# A minibinder for the T5 Orf172 domain protein of Trichomonas vaginalis

The surface this binder covers is a stretch of β-strand with neighboring helices and loops, where exposed nonpolar side chains lie among charged ones. It belongs to the bacteriophage T5 Orf172 DNA-binding domain-containing protein of Trichomonas vaginalis, and the sequence may represent a single domain. The 74-residue binder approaches it with two helices followed by a tail loop.

Target sequence: MISVAFHGTRAHLIDKSLIPIVLLWLDPVVGYNFITYGSFDSERCSEGLLYIVQKPKDFNTKRYKIGRTYNITQRYDSTVNRVKVVFVNDMRAAEAELLEKFEKRYGAPMKGKETFEVDEIDKAIKLFDEVAEKYM

Starting binder: DELRRRQAESAENYRLFQAARANFQRVKADPSSSPAEVERARREFEFRVNQYIDAQQRLLDLFPGADVNFGPAQ

Structure prediction before any mutation:
Amino acid sequence: MISVAFHGTRAHLIDKSLIPIVLLWLDPVVGYNFITYGSFDSERCSEGLLYIVQKPKDFNTKRYKIGRTYNITQRYDSTVNRVKVVFVNDMRAAEAELLEKFEKRYGAPMKGKETFEVDEIDKAIKLFDEVAEKYM
Amino acid sequence: DELRRRQAESAENYRLFQAARANFQRVKADPSSSPAEVERARREFEFRVNQYIDAQQRLLDLFPGADVNFGPAQ
């Protein structure tokens, strides 16, 4: 039996080394991601998600963000529109090619972001799929 | 209870996602597969990725973010 009190007098009753085991108990996927990616070498973290999203501040505009992540629900909350999400075998290589192609077609991204002004989102999704397919 | 249901749902969707990935890889590698068969398997794989993300989000409704709070002391 594991007893945990985060903001109470019993917060120190659980060894930090047991947190991954407790996470596996609560949600095997959450625990797996923590164990696999939280403390592991980068060679085993090549797989992941490639995405097009639109943040609430950009709704009803032509601005879309592209990127990669190991866990999109941790990266972006439920207010973000997940326009397209795929799983790829080499997300860093896939993202690098995706950014190159988007920059070529839509111009330089907005300052400090991977956000692009996209005229026709359906064509951007097609370009995204063409790139992603190479890495699936 | 609701937590157990969402954990079971998340685990099942993870299994389905991995099965769809394996099937897509098998169909893609099979020289007898038609382009339509490959595309259908790719679409199923993508669908299962998104279903798993949705299940993960529903579970996170009980454990928001990365903050691990296991409740009050017993």
């Amino acid at each position: 039996m594991i007893s945990v009190a985060f903001h109470g007098t019993r917060a120190h009753l659980i060894d930090k080394s047991l947190i991954p085991i407790v996470l596996l108990w609560l949600d095997p996927v959450v625990g797996y991601n923590f164990i696999t990616y939280g403390s592991f070498d980068s060679e085993r973290c090549s797989e992941g998600l490639l995405y097009i999203v639109q943040k609430p501040k950009d709704f009803n505009t032509k601005r879309y963000k592209i990127g990669r992540t190991y866990n999109i629900t941790q990266r972006y909350d439920s207010t973000v529109n997940r326009v397209k999400v795929v799983f790829v075998n080499d997300m860093r290589a896939a993202e690098a090619e995706l950014l190159e192609k988007f920059e070529k077609r839509y111009g330089a991204p907005m300052k400090g972001k991977e956000t692009f002004e996209v005229d026709e989102i359906d064509k951007a999704i097609k370009l995204f799929d063409e790139v992603a397919e190479k890495y699936m | 209870d609701e937590l157990r249901r969402r954990q079971a749902e998340s685990a099942e969707n993870y299994r389905l996602f991995q099965a769809a990935r394996a099937n897509f890889q098998r169909v893609k590698a099979d020289p007898s597969s038609s382009p339509a068969e490959v595309e259908r398997a790719r679409r199923e794989f993508e669908f299962r990725v998104n279903q798993y993300i949705d299940a993960q989000q529903r579970l996170l409704d009980l454990f928001p973010g990365a903050d691990v709070n296991f409740g009050p002391a017993q």

Every structure and outcome here is computed, and none is measured. Each mutant is built on, and compared with, the best design so far, called the incumbent. Target residues are marked as such; all others are the binder's.

## The helices and the tail loop

The first mutant swaps Ser10 to Ile and Phe24 to Tyr, both in helix 1. Its predicted binding surpasses that of the starting design, making it the incumbent. Ser10 grazes target Asp27 and Val29, whereas Ile finds no consistent partner. Tyr24 keeps the Phe ring's contact with target Met136 and adds a hydroxyl. The binder shifts, bringing Arg42 against target Glu133 and Ile53 against target Leu49. Neither swap can be credited alone.

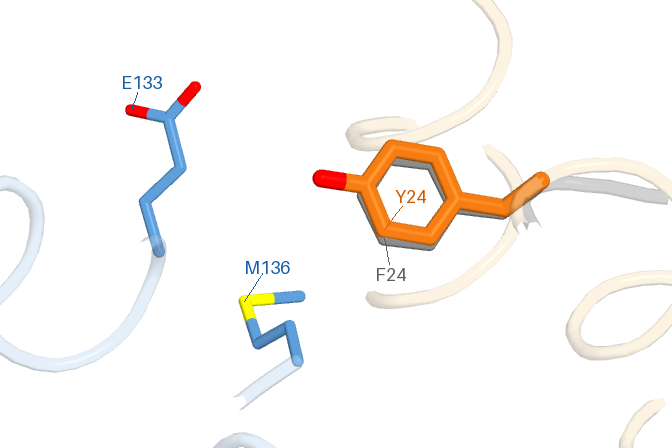
Phe24 to Tyr beside target Glu133 and Met136, with the old binder overlaid on the new pose, the old side chain gray, the new one orange and target residues blue. The close-ups each come from a single predicted structure, whose polar contacts are dashed; the text follows the consensus of the predictions, so the two can differ.

With Phe45 to Leu in helix 2 and Ala73 to Asn in the tail, my guess is that binding weakens. Phe45 rests on target Phe87 and Met136, while the smaller Leu only brushes the methionine. Position 73 skims target Tyr70 either way. As the binder moves, Pro72 meets target Tyr32, but Val49 leaves target Phe87 and Ile53 leaves target Leu49. The cost cannot be assigned to either swap.

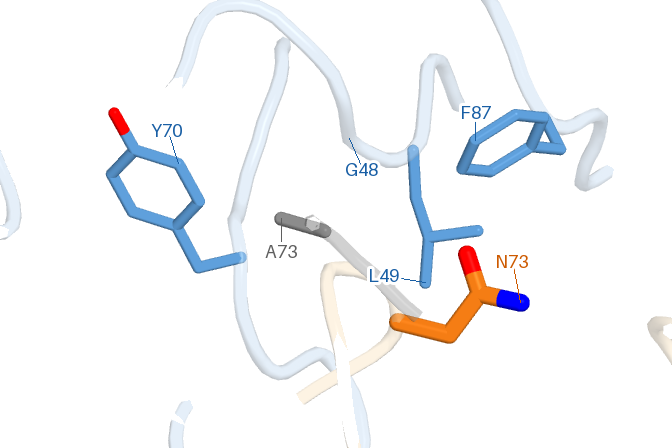
Ala73 to Asn, overlaid on the new pose, near target Leu49, Tyr70 and Phe87.

The likely effect of Asn69 to Pro, in the tail, is that binding gets stronger, and this mutant becomes the incumbent. Asn barely reaches target Asn71, and Pro only grazes target Asn71 and Gln74. Its neighbors change more: Val68 makes a backbone hydrogen bond to target Asn71, and Phe70 settles against target Leu49 and Asn71, although Gln56 loses a hydrogen bond to target Thr73. Proline restricts the backbone, so it may hold the tail in a shape that fits.

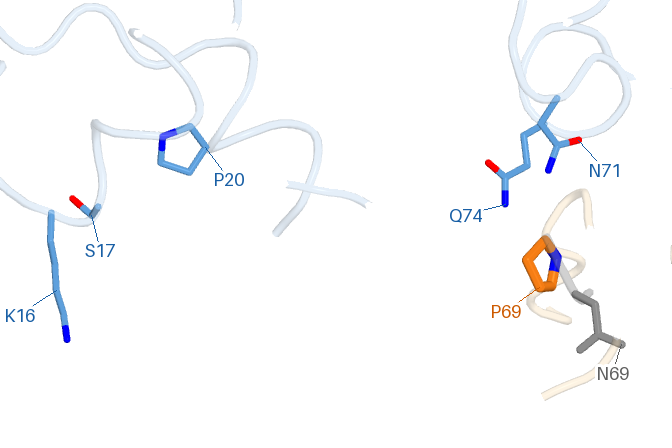
Asn69 to Pro, with target Pro20, Asn71 and Gln74 among the residues shown.

## Along the target's strand

Combining Phe17 to Leu in helix 1 with Glu46 to Tyr in helix 2 gives predicted binding that trails the incumbent's by a wide margin. Leu still lies on target Phe87, as Phe does. Glu46 forms a salt bridge with target Lys84 and leans on target Val86, despite the like charge of target Asp129 nearby; neutral Tyr lies against target Met136 instead. The binder slides, and Tyr24 and Lys28 lose that methionine. The missing salt bridge is a plausible cause, though Leu17 may contribute.

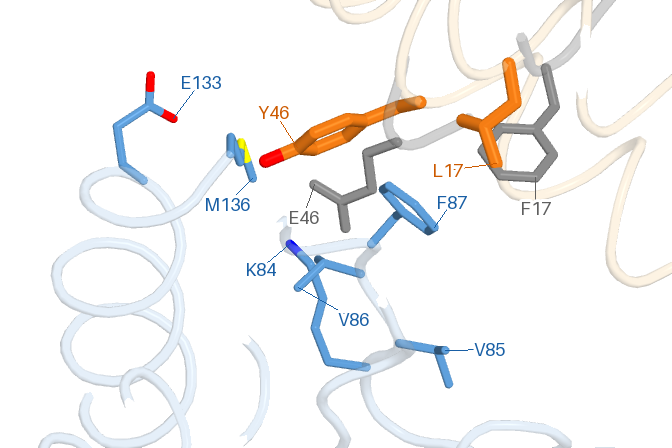
Phe17 to Leu and Glu46 to Tyr beside target Lys84, Val86, Phe87 and Met136.

Gln18 to Val in helix 1, paired with Glu46 to Val, should in my estimate weaken binding severely. The mutant has no reliable placement on the target. Gln18 has no regular partner to lose, while Val46 cannot pair with target Lys84. Suspicion again falls on the lost acid, although neither mutant isolates it.

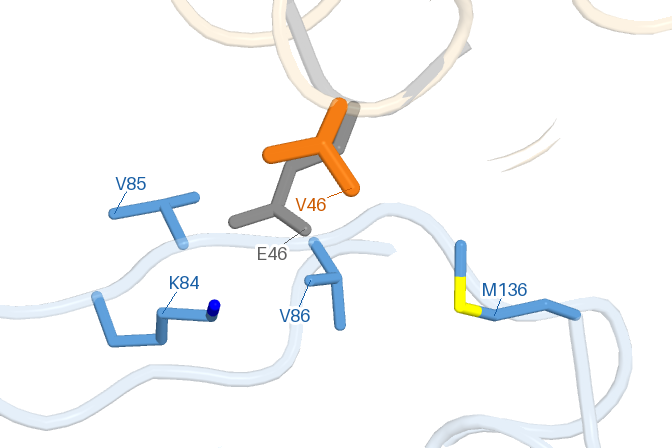
Glu46 to Val, placed on the incumbent's pose, near target Lys84, Val85 and Val86.

Asn50 to Val, in helix 2, is likely to make binding weaker. The Asn amide hydrogen-bonds to the backbone of target Val85, which a Val side chain cannot do; it scarcely touches that residue. Asp54 also loses its salt bridge to target Arg82, though Gln57 gains a hydrogen bond there. The strand's exposed backbone appears to need a polar partner.

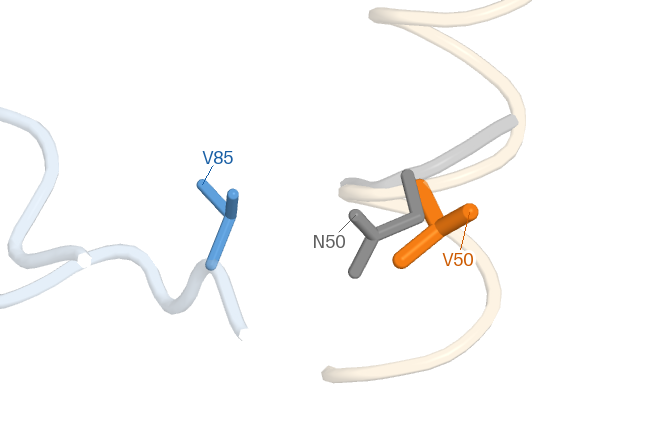
Asn50 to Val beside target Val85.

## The rim and the center

Predicted binding with Gln25 to Arg, in helix 1, resembles the incumbent's, so the incumbent stays. Gln hydrogen-bonds to the backbone of target Met136, whereas Arg only brushes target Asn89 and Met136. Arg21 also loses its hydrogen bond to target Asn89. These polar contacts seem dispensable, perhaps because water readily replaces them.

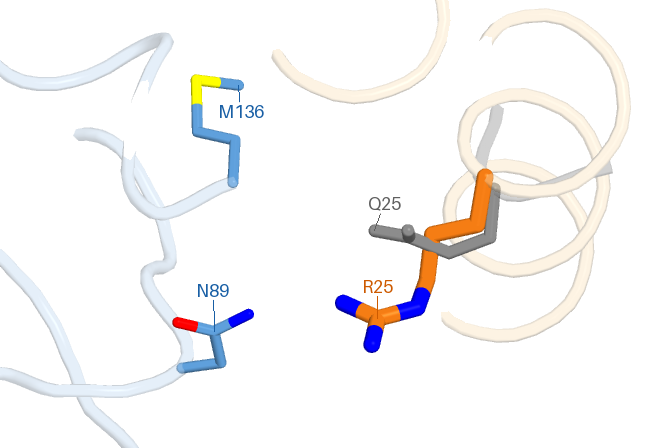
Gln25 to Arg near target Asn89 and Met136.

I expect Leu62 to Ala, late in helix 2, to leave binding unchanged, and it is not kept. Neither side chain holds a contact with the target, so trimming it takes nothing from the interface.

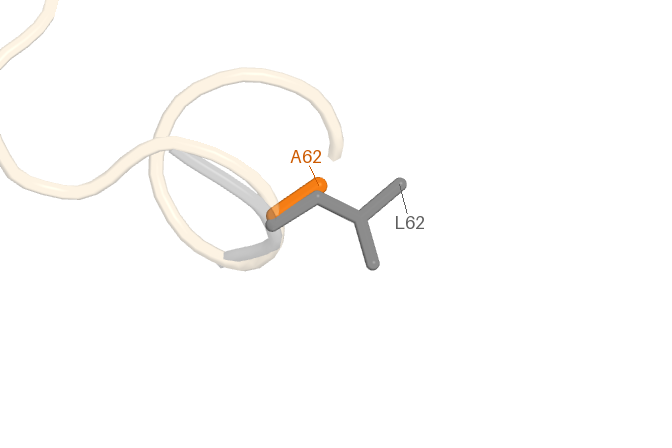
Leu62 to Ala, overlaid on the new pose, with no target residue close enough to draw.

The probable effect of Ile53 to Gln, in helix 2, is that binding gets much weaker. Ile nests among target Leu49, Ile72, Arg82 and Val85; with Gln, no dependable pose emerges. An amide in this largely nonpolar site would presumably give up water without finding hydrogen-bond partners, and it also lacks Ile's compact shape.

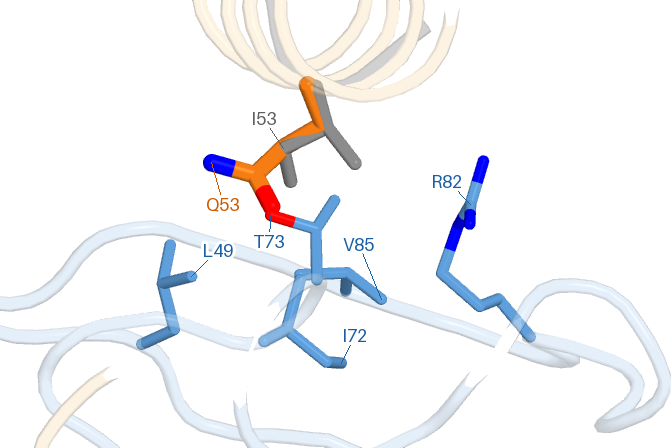
Ile53 to Gln, placed on the incumbent's pose, among target Leu49, Ile72, Arg82 and Val85.

## The tail and the far end of helix 2

With Phe70 to Val, in the tail, modelled binding falls short of the incumbent's. The ring spans target Leu49, Asn71 and Phe87, but Val keeps no lasting contact. The binder shifts and Val68 loses its backbone bond to target Asn71, while Gln56 regains target Thr73. A small branched side chain probably lacks the reach to anchor the tail.

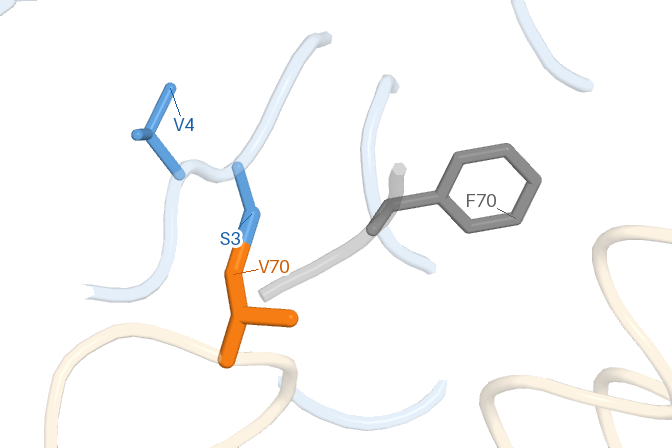
Phe70 to Val, overlaid on the new pose, with target Ser3 and Val4.

My guess for Ile53 to Met is that it weakens binding greatly. Met still touches target Ile72, Arg82 and Val85 but misses target Leu49. The binder is displaced, parting Val49 from target Phe87 and Asn50 from the backbone of target Val85. Since both Met and Gln are longer and more flexible than Ile, this site appears to select for shape as well as nonpolar character.

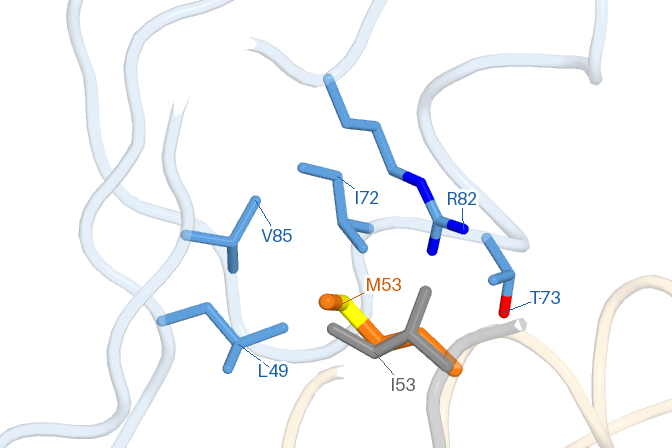
Ile53 to Met among target Leu49, Ile72, Arg82 and Val85.

Asp61 to Gln, in helix 2, likely makes binding neither stronger nor weaker, and is not carried forward. Both residues just skim target Ser78, so the charge seems to matter little here.

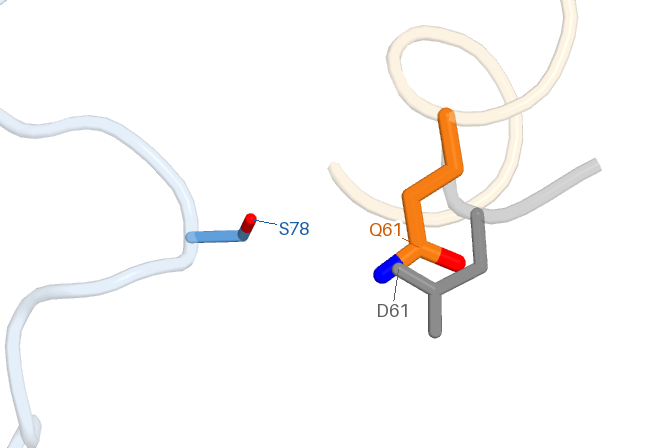
Asp61 to Gln near target Ser78.

The mutant with Phe17 to Met in helix 1 and Gln56 to Tyr in helix 2 lags far behind the incumbent in predicted binding. Met keeps the contact with target Phe87. Gln56 only grazes target Asn71 and Thr73, while Tyr presses on that asparagine and hydrogen-bonds to it. The pose changes, and Lys28 trades the backbone of target Met136 for a salt bridge to target Glu133. Arg42 gains one to target Asp129, so new contacts alone are a poor guide. Either bulk at 56 or loss of the ring at 17 could be responsible.

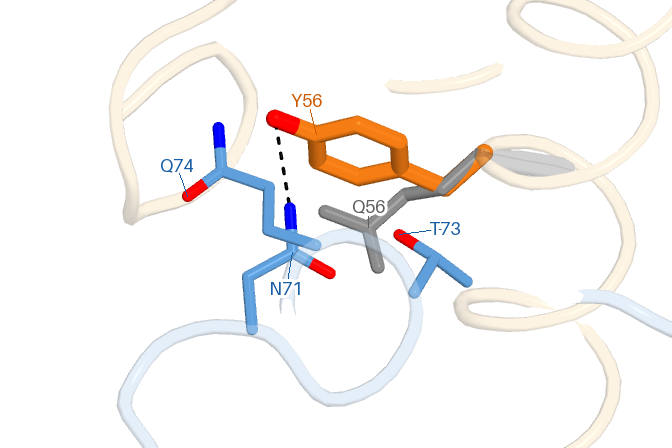
Gln56 to Tyr, overlaid on the new pose, beside target Asn71, Thr73 and Gln74.

Leu62 to Ala returns alongside Asp67 to Lys in the tail, and I expect binding to stay about the same. Position 62 remains out of contact, and Lys drops the faint touch of Asp on target Gln74. Even a charge reversal seems tolerated this far out. Neither swap is kept.

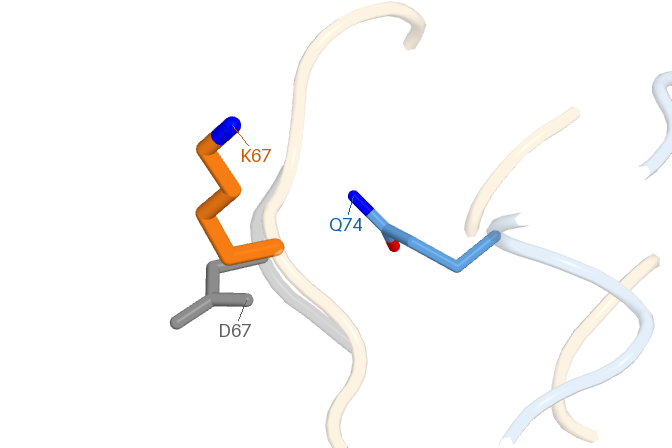
Asp67 to Lys, overlaid on the new pose, near target Gln74.

## Across the helix 2 face and the tail

The likely result of Phe45 to Glu, in helix 2, is binding of much the same strength, so the incumbent stays. Glu barely reaches target Phe87 and Met136, which the ring covers. Val49 also leaves target Phe87, and Arg21 loses target Asn89. The contacts do not explain this tolerance, but it cautions against blaming the earlier Leu45 mutant's result on the missing ring.

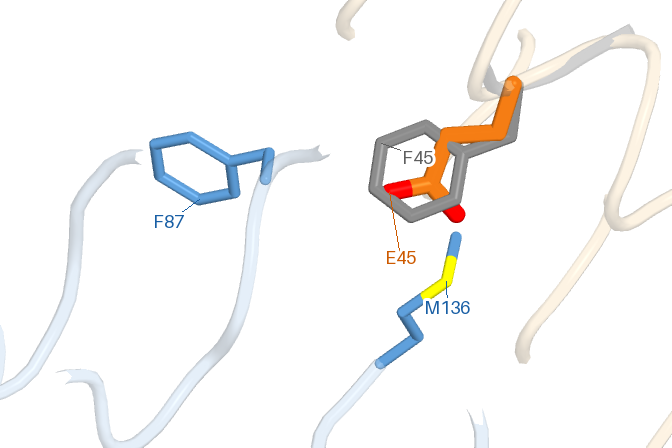
Phe45 to Glu beside target Phe87 and Met136.

With Gln57 to Lys in helix 2 and Pro69 back to Asn in the tail, computed binding trails the incumbent's badly. Lys rests on target Ser78 as Gln does, and Asn69 lies closer to the target than Pro, against its Tyr70 and Asn71. Yet the binder shifts, separating Asn50 from target Val85 and Val49 from target Phe87. The result fits proline's earlier predicted benefit, though the added charge may also contribute.

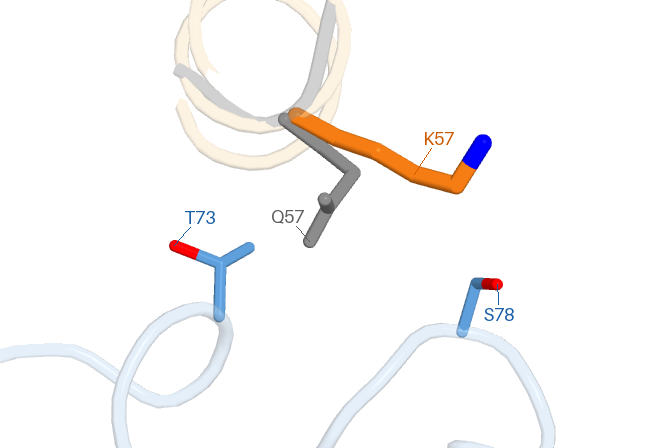
Gln57 to Lys, overlaid on the new pose, near target Thr73 and Ser78.

I expect Arg42 to Val in helix 2, together with Phe70 to Ile in the tail, to weaken binding sharply. No credible pose remains. The long Arg lies along target Glu133 and Met136, and Phe70 covers target Leu49, Asn71 and Phe87; both replacements are shorter. The loss agrees with the Val70 mutant, but the share due to Val42 is unknown.

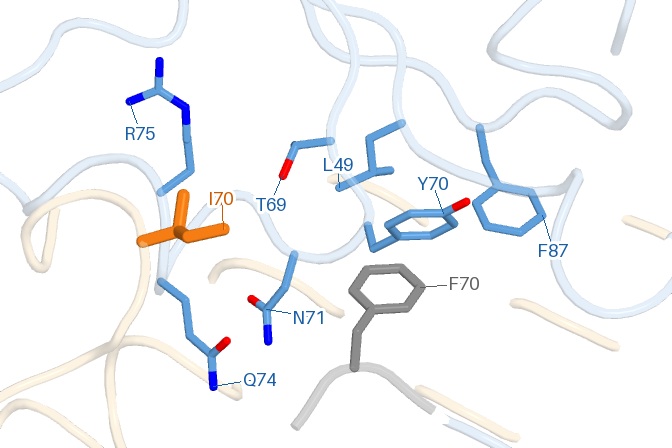
Phe70 to Ile, placed on the incumbent's pose, near target Leu49, Asn71 and Phe87.

## What this target wants

The best design carries Ser10 to Ile, Phe24 to Tyr and Asn69 to Pro. It has a confidently modelled interface and is predicted to bind far better than the starting design.

Final binder: DELRRRQAEIAENYRLFQAARANYQRVKADPSSSPAEVERARREFEFRVNQYIDAQQRLLDLFPGADVPFGPAQ

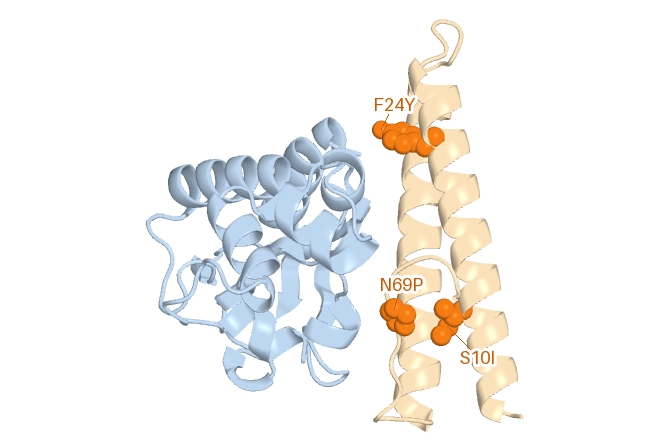
The final complex, with the target pale blue, the binder pale orange and the side chains that differ from the start as orange spheres.

The predictions favor a compact, branched Ile53 against target Leu49, Ile72 and Val85, and a polar Asn50 that bonds to the backbone of target Val85. In the tail, they favor a rigid Pro69 followed by the large ring of Phe70, which reaches target Leu49 and Phe87. With less certainty, because these positions change only in pairs, they favor an acid at 46 facing target Lys84, an aromatic at 17 on target Phe87, and Tyr24 and Arg42 around target Met136.

Positions 25, 45, 61, 62 and 67 tolerate the swaps to Arg, Glu, Gln, Ala and Lys respectively, without predicted gain. The models argue against polar or long, flexible side chains at 53, a nonpolar one at 50 and small branched ones at 70, and they give reason to distrust new contacts that come with the loss of the existing hold on the target's strand or Met136.